Mutating a minibinder against a Chloroflexota phosphoserine phosphatase

The surface that this 77-residue minibinder covered on phosphoserine phosphatase from Chloroflexota was largely helical, with a hydrophobic center and charged side chains around the rim.

Target sequence: MIIQIDFDGTITEEDVSFVLLDTFAEGDWRKWFQQYRENKISVGDFNTKAFAMVKVGSEELLQVARDKVRLRDGLHNLVAYCQERGFRLVIVSNGLDFYIKSILENVGLGNIEAHAAQTRFNPGRLEVQYIGPEGNPLSSGFKEAYTKLFLKQGYRVVYVGNGPSDIFPASLAQHIFARDGLLDSCRERDLACKPFDDLNDVVRGLKLL

Starting binder sequence: MEEEAEAYIESLSPEELREVAAELREKAATDPRLRVMLEYLIMQHGSSSVEAAVEAAARTPEGRQFLGLVLVYVARQ

Predicted starting complex, target first:
């Protein structure tokens, strides 16, 4: 069984990129987020445009991520339960690899399998690219591409997420744990799911499967 | 099974693809999960209908992978 879990707003209480952009962006980064929500630009274009407004380097960004970002309760318990049962736990996120890796390392979880946007820090800008599970660049459907791969490999998939766009990869999964926008999306479509407040609820729900 | 479904889809005529789409549309009336899968298929191919999305998906390896997952799901119901 695979547990495919989102990062921002699911493993973390807040979206880490929003915390970073609110702290460091020189301008209104939310106008780019609105265009992304309206399907006018890709998530990669959003991240590239928004982080072009950030003048500090990766060291400053990571310090703020470690200092201000709160993990949702129960992450270590979820990791331990998956290890005990031989379940594959995989983070698949539209977020940026540099902060995901650093946050997980800071809490002793740097070995969790994670797939996210690849980033490069060039002078004066951050470059963002989504590389799909077959090694190809993707403009959209990054989380869906991993869900499709896991099903093709013969896994039962449990999806854990919080964002309204998670509805599509979640619809492919055998079980859904949802909060916030994903929960609302599931309810609007009569799609069966289990609500969760923290990741201990996810562990309890997995024990009932 | 997914690879077998992909090969099956690749073998279908336009008329057969329309028949598959009609069946999916009919079954989606009582299956919320299938409705979401078809919503995604339409969006992914920039289509206006299930029929157009199925035909577009059948033309590419990536489209056949997803449509194959949908057909396997439906067959298990």
């Amino acid at each position: 069984m695979i547990i495919q879990i989102d990062f921002d707003g699911t493993i973390t209480e807040e979206d880490v990129s929003f915390v970073l952009l609110d702290t460091f962006a020189e301008g209104d980064w939310r106008k780019w987020f609105q265009q992304y929500r309206e399907n006018k630009i890709s998530v990669g274009d959003f991240n590239t445009k928004a982080f072009a407004m950030v003048k500090v380097g990766s060291e400053e960004l990571l310090q703020v991520a470690r200092d201000k970002v709160r993990l949702r309760d129960g992450l270590h318990n979820l990791v331990a339960y998956c290890q005990e049962r031989g379940f594959r736990l995989v983070i698949v996120s539209n977020g940026l690899d540099f902060y995901i890796k650093s946050i997980l390392e800071n809490v002793g979880l740097g070995n969790i399998e994670a797939h996210a946007a690849q980033t490069r820090f060039n002078p004066g800008r951050l470059e963002v690219q989504y590389i799909g599970p077959e090694g190809n660049p993707l403009s959209s459907g990054f989380k869906e591409a991993y869900t499709k791969l896991f099903l093709k490999q013969g896994y039962r998939v449990v999806y854990v997420g919080n964002g309204p766009s998670d509805i599509f990869p979640a619809s492919l999964a055998q079980h859904i744990f949802a909060r916030d926008g994903l929960l609302d999306s599931c309810r609007e479509r009569d799609l069966a799911c289990k609500p969760f407040d923290d990741l201990n609820d996810v562990v309890r729900g997995l024990k009932l499967l | 099974m997914e690879e077998e479904a992909e090969a099956y889809i690749e073998s279908l005529s336009p008329e057969e693809l329309r028949e598959v789409a009609a069946e999916l549309r009919e079954k989606a009336a009582t299956d919320p999960r299938l409705r979401v899968m078809l919503e995604y298929l339409i969006m992914q191919h920039g289509s206006s209908s299930v029929e157009a999305a199925v035909e577009a998906a059948a033309r590419t390896p990536e489209g056949r992978q997803f449509l194959g997952l949908v057909l396997v799901y439906v067959a298990r119901q």

At the outset, binder helix 3 laid V36, M37, Y40 and M43 over the patch formed by target I167, F168 and L172. Binder E39 formed a salt bridge with target R189, binder R33 hydrogen-bonded to the target backbone, and F66 and L69 of binder helix 5 rested against target K148. Below, every residue numbered above 100 belongs to the target, and the rest belong to the binder.

Each round mutated the parent sequence, meaning the best design up to that point. All structures and binding effects were computed, and would need experiments to confirm them.

Round 1. E39R reversed the charge of the helix 3 glutamate that lay against target F168 and paired with R189. When it came to this mutation, predicted binding got much worse. The arginine still reached F168 but put a positive charge beside R189, probably turning an attraction into a repulsion.

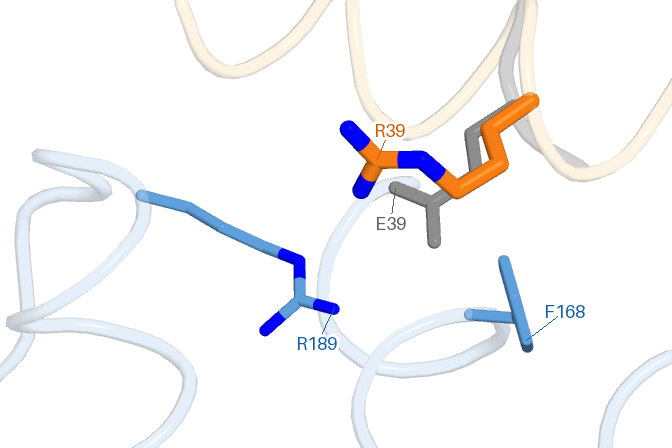
E39R beside target F168 and R189, with the old side chain in gray, the new one in orange and target residues in blue. In every panel, a dashed line is a polar contact in that particular model; a bond that most other predictions lack is treated as absent in the text.

Round 2. M37E put an acid in place of the helix 3 methionine that touched target L172. Benchmarked against the parent sequence, the variant ranked far lower for predicted binding. It could not be placed reliably on the target, so its contacts were unknown. One possible cause was the cost of stripping water from a charged group next to a leucine.

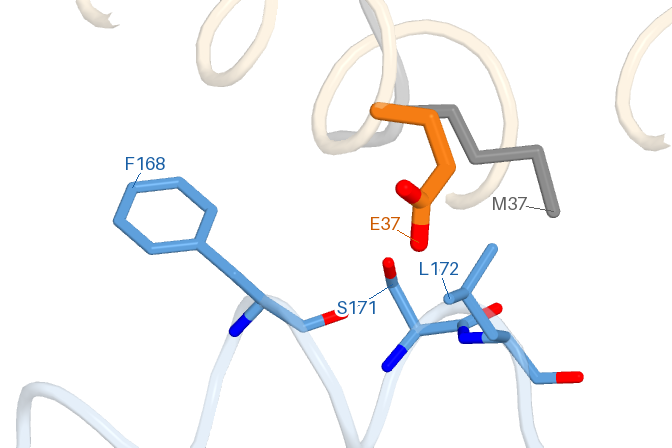
M37E, with the variant overlaid on the parent's pose, near target F168, S171 and L172.

Round 3. Q65D changed a helix 5 glutamine that only grazed target E134 and K152. On this prediction, the mutation would make binding stronger. The aspartate formed a salt bridge with K152, and binder E2 also came to rest against that lysine. A loose neutral contact had become a charge pair, which likely explained the gain. Q65D entered the parent sequence.

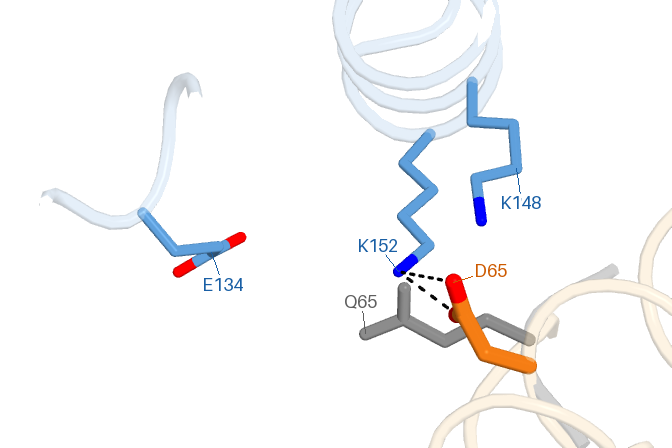
Q65D with target E134, K148 and K152.

Round 4. R35N and Y40F in helix 3 came together with D65K and F66Y in helix 5. R35 had brushed target R189, Y40 had contacted E144 and F168, D65 had paired with K152, and F66 had leaned on K148 and L172. The combination made modelled binding much weaker. N35 had no lasting contact, F40 kept the tyrosine's partners, K65 paired with E134 instead, and Y66 lost K148. Binder R33 also lost a hydrogen bond to the L172 backbone. Giving up the K152 salt bridge was a plausible cause, though no mutation was tested separately.

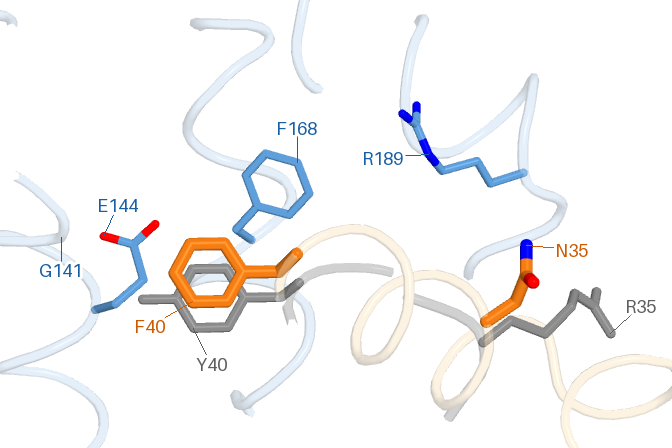
Y40F and R35N with target E144, F168 and R189.

Round 5. E39D shortened the glutamate that touched target F168 and paired with R189. This mutation within the binding region was predicted to disfavor binding. The aspartate preserved the salt bridge but no longer reached F168, suggesting that the extra methylene of glutamate supplied useful packing against the ring.

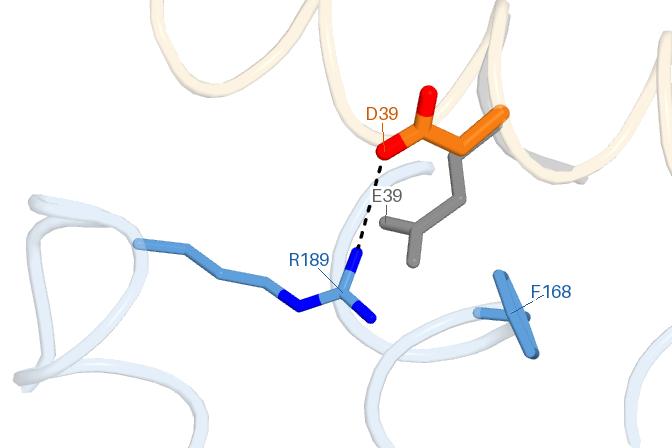
E39D next to target F168 and R189.

Round 6. E39Y placed a neutral aromatic ring where the same glutamate met target F168 and R189. With this mutation, computed binding got much worse. Tyrosine touched F168 but made no salt bridge, and binder V36 lost its contacts with I167 and F168. Taken with rounds 1 and 5, this implied that position 39 needed both negative charge and reach, with charge mattering more.

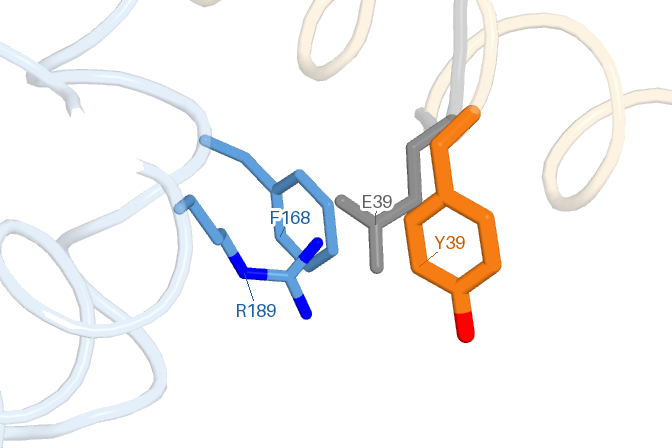
E39Y alongside target F168 and R189.

Round 7. V36I, Y40F and M43P altered helix 3, and F66V altered helix 5. V36 had nestled among target I167, F168, S171 and R189, while Y40 had touched E144 and F168, M43 had touched F168, and F66 had met K148 and L172. Compared with the parent sequence, the variant ranked lower for predicted binding. I36 traded F168 for L191, F40 traded E144 for I167, P43 had no stable contact, and V66 kept only K148. Binder E39 also left F168, although E6 gained a salt bridge with K152. Thinner coverage of the hydrophobic center may have contributed, as may proline's tendency to disrupt helices.

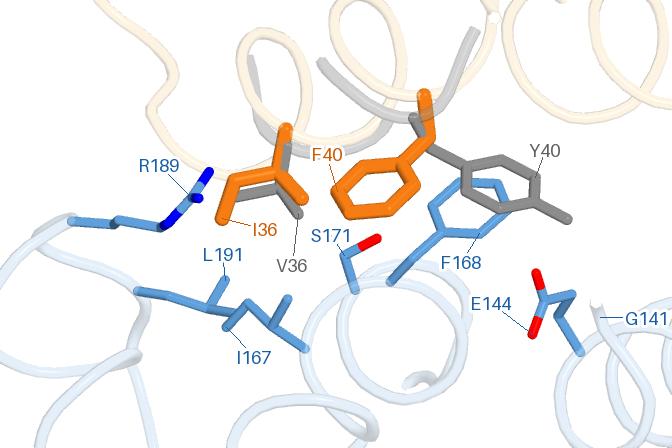
V36I and Y40F among target E144, I167, F168, S171, R189 and L191.

Round 8. M37Q in helix 3 was combined with V54I in helix 4 and with L69V and V70I in helix 5. M37 had contacted target L172 and L69 had contacted K148, while neither V54 nor V70 had a regular partner on the target. On this prediction, the set would strengthen binding. Q37 kept L172, added packing against S171 and hydrogen-bonded to the S171 backbone. V69 only skimmed K148, L151 and L172, and I54 and I70 made no lasting contact. A neutral amide can satisfy a backbone group without burying a charge, which offered a likely explanation, but the credit could not be divided. All four mutations were carried forward.

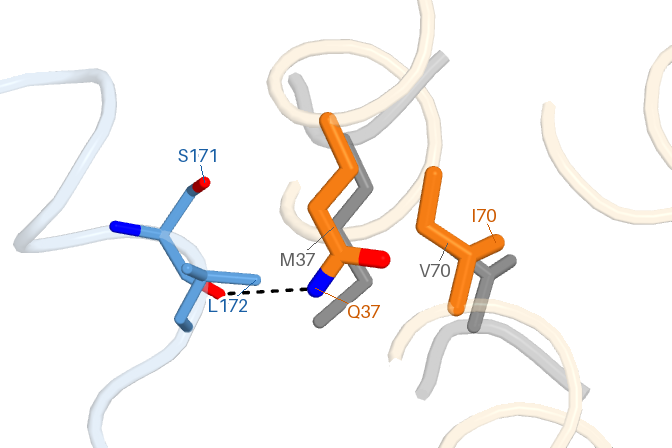
M37Q and V70I, shown with target S171 and L172.

Round 9. E39A and Y40K changed helix 3 neighbors that both touched target F168, with E39 also pairing with R189 and Y40 lying against E144. Together they made predicted binding much weaker. K40 retained the tyrosine's contacts and added a salt bridge to E144, but A39 lost hold of the target and binder Q37 stopped packing against S171. The new charge pair apparently could not offset those losses, and the lysine may have carried its own cost.

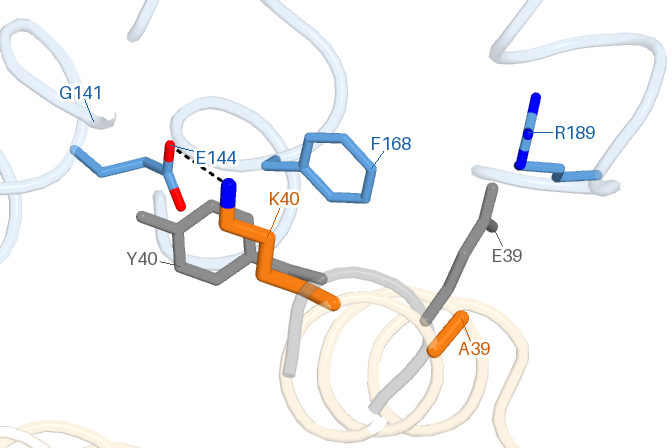
Y40K and E39A with target E144, F168 and R189.

Round 10. E6I replaced a helix 1 glutamate paired with target K152. R33L replaced the helix 3 arginine that touched L191 and hydrogen-bonded to the backbone of S171, L172 and A173. These mutations within the binding region strongly disfavored binding in the model. I6 made no persistent contact, and L33 sat against S171 and L191 without hydrogen bonds. Polar contacts vanished at both sites, so this round could not show which mutation mattered.

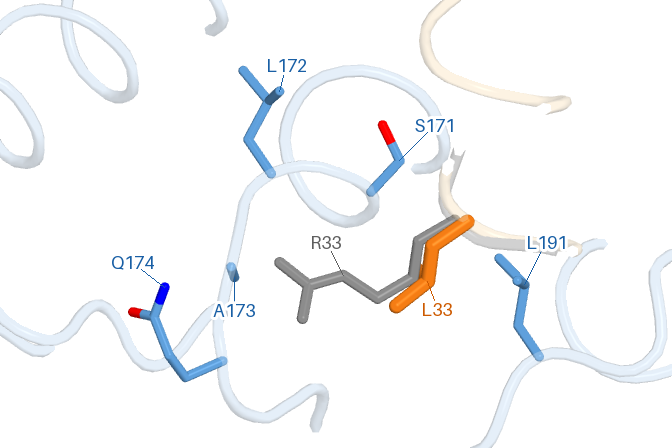
R33L near target S171, L172, A173 and L191.

Round 11. Q37Y enlarged the glutamine that bonded to the target S171 backbone and touched S171 and L172, while V69L restored leucine where valine skimmed K148, L151 and L172. When it came to this pair, predicted binding got far worse. Y37 kept the glutamine's contacts and L69 met K148, yet binder V36 lost I167 and D65 lost a salt bridge it had been making with K148. The bulkier side chains may have nudged their neighbors out of place.

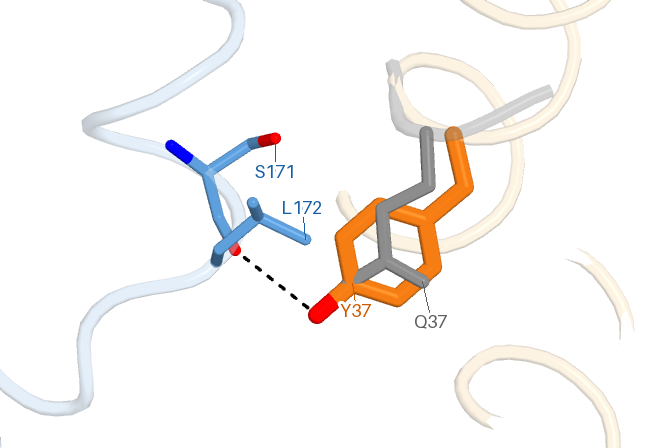
Q37Y beside target S171 and L172.

Round 12. E2D in helix 1 accompanied P32V, Q37L and E39D in helix 3. E2 had touched target K152, P32 had touched D190 and L191, Q37 had engaged S171 and L172, and E39 had met F168 and R189. Benchmarked against the parent sequence, the variant ranked far lower for computed binding. No reliable bound arrangement emerged, so contacts could not explain the result. E39D had already been unfavorable alone, and a leucine side chain cannot supply glutamine's hydrogen bond.

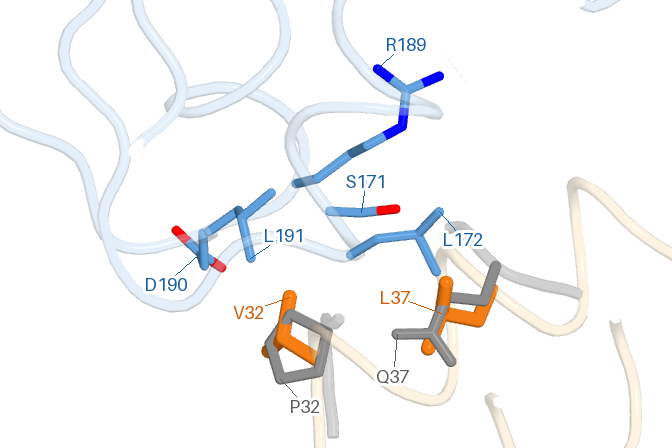
P32V and Q37L with target S171, L172, D190 and L191.

Round 13. R33M, made alone, removed the arginine that bonded to the backbone of target S171, L172 and A173 and touched L191. On this prediction, binding would be about the same, and the parent sequence kept R33. Methionine packed against S171, I176 and L191, and binder V36 gained contact with L191. Hydrophobic packing apparently compensated for the hydrogen bonds. The drop in round 10 therefore more likely reflected E6I or a poorer fit of leucine than the loss of those bonds alone.

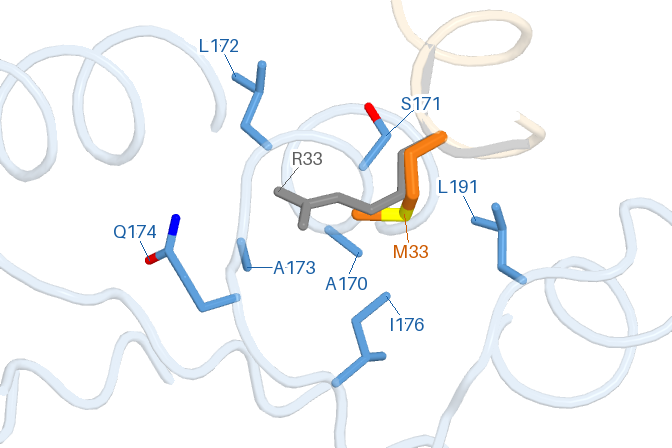
R33M among target S171, L172, A173, I176 and L191.

Round 14. E39D and Y40F in helix 3 were joined by D65R and V69L in helix 5. E39 had engaged target F168 and R189, Y40 had touched E144 and F168, D65 had paired with K148 and K152, and V69 had made only glancing contacts. The set made expected binding much weaker. F40 kept its partners and L69 met K148 and L151, but D39 had no stable contact and binder Q37 lost its packing against S171. R65 paired with E134 while sitting near the like charge of K152. Disrupted charge pairing on both helices probably contributed.

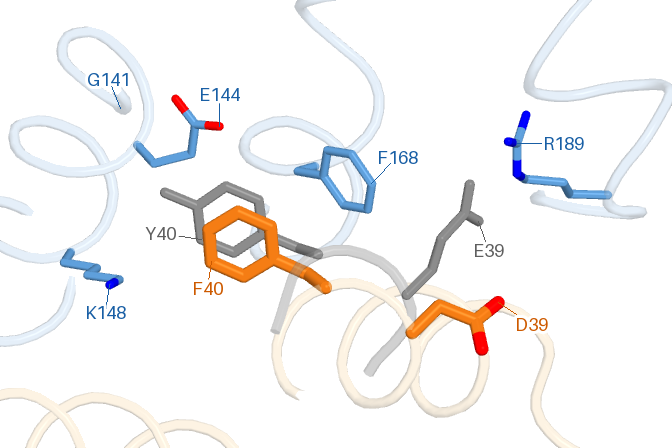
Y40F and E39D with target E144, K148, F168 and R189.

Round 15. D65E lengthened the acid that paired with target K148 and K152. With it came I42R, E51S and V74A, at sites in helices 3, 4 and 5 that lacked regular target contact. These mutations had a roughly neutral influence on predicted binding and were not kept. E65 reproduced the aspartate's contacts, including its closeness to negatively charged E134, and the other sites stayed disengaged. Unlike position 39, position 65 seemed to accept either acid.

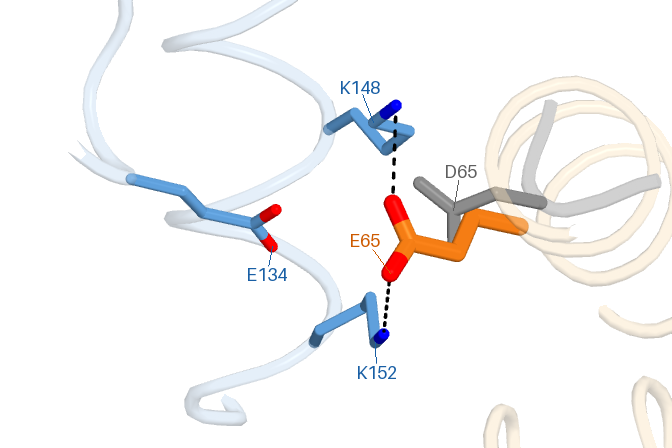
D65E near target E134, K148 and K152.

Round 16. D65Y substituted an uncharged ring for the aspartate that bridged target K148 and K152. With this mutation, modelled binding got much worse. Tyrosine lay against those lysines and hydrogen-bonded to the K148 backbone, while binder E3 formed a salt bridge with K152 and E2 lost contact with it. These replacements apparently fell short of what a negative charge at position 65 had provided.

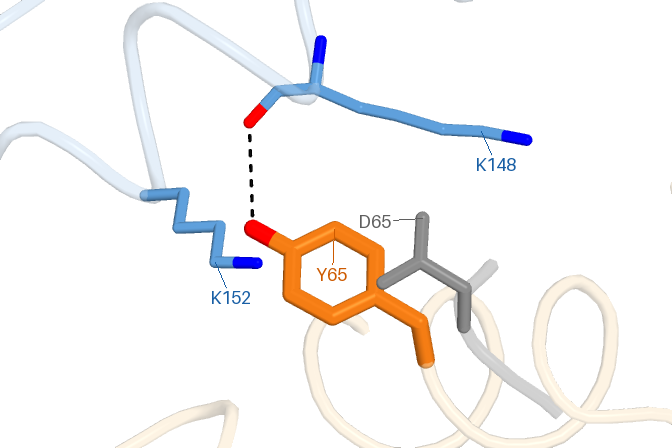
D65Y beside target K148 and K152.

Round 17. Y40M replaced the helix 3 tyrosine that touched target E144 and F168, and G68S changed a helix 5 glycine with no regular target contact. Benchmarked against the parent sequence, the variant ranked higher for predicted binding. M40 kept the tyrosine's partners and also reached L172, while S68 made no lasting contact. Binder R33 gained packing against S171, and E62 paired with K148, though close to the like charge of E134. Flexible methionine may have fitted the patch better, and serine may have steadied its helix, but their effects were not separated. Both mutations were kept.

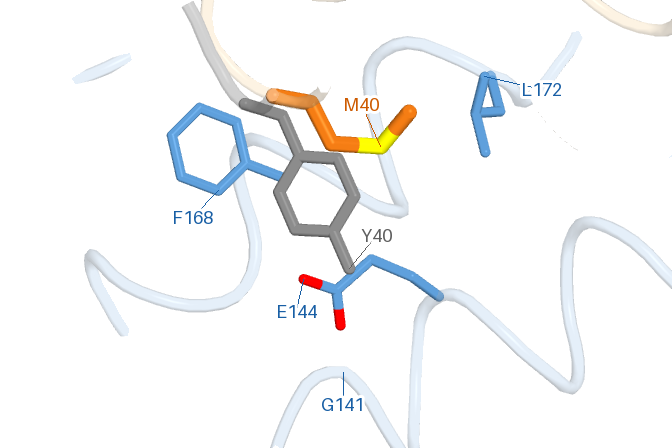
Y40M with target E144, F168 and L172.

The best design overall came from round 17 and carried M37Q, Y40M, V54I, Q65D, G68S, L69V and V70I. It ranked far above the starting design for predicted binding, and its interface was modelled with confidence.

Final binder sequence: MEEEAEAYIESLSPEELREVAAELREKAATDPRLRVQLEMLIMQHGSSSVEAAIEAAARTPEGRDFLSVILVYVARQ

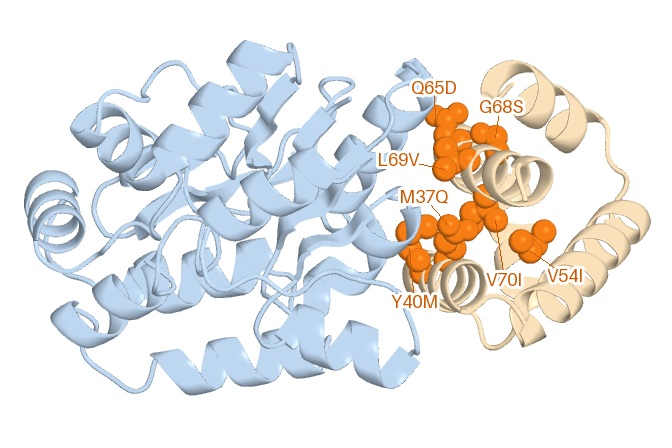
The whole final complex, with the target in pale blue, the binder in pale orange and side chains that differ from the start as orange spheres.

On this target, the predictions favored a binder with a hydrophobic center flanked by acids. The clearest evidence came from single mutations at positions 39 and 65. Position 39 did best with glutamate, which could pair with target R189 while packing against F168. Position 65 favored an acid facing target K148 and K152, with aspartate and apparently glutamate both serving. Binder E2, E6 and E62 also met those lysines in the final model.

Between these charged sites, binder V36, M40, M43 and F66 covered target I167, F168 and L172, and neutral Q37 bonded to the S171 backbone. Support for M40 and Q37 came only from combined mutations. Position 33 accepted either arginine's hydrogen bonds or methionine's packing.

The predictions argued against shortening E39, removing or reversing the charge at 39 or 65, and placing an acid at 37. Less certainly, since the mutations came in groups, they also argued against added bulk at 37 and 69, proline at 43, and thinner packing over the hydrophobic center.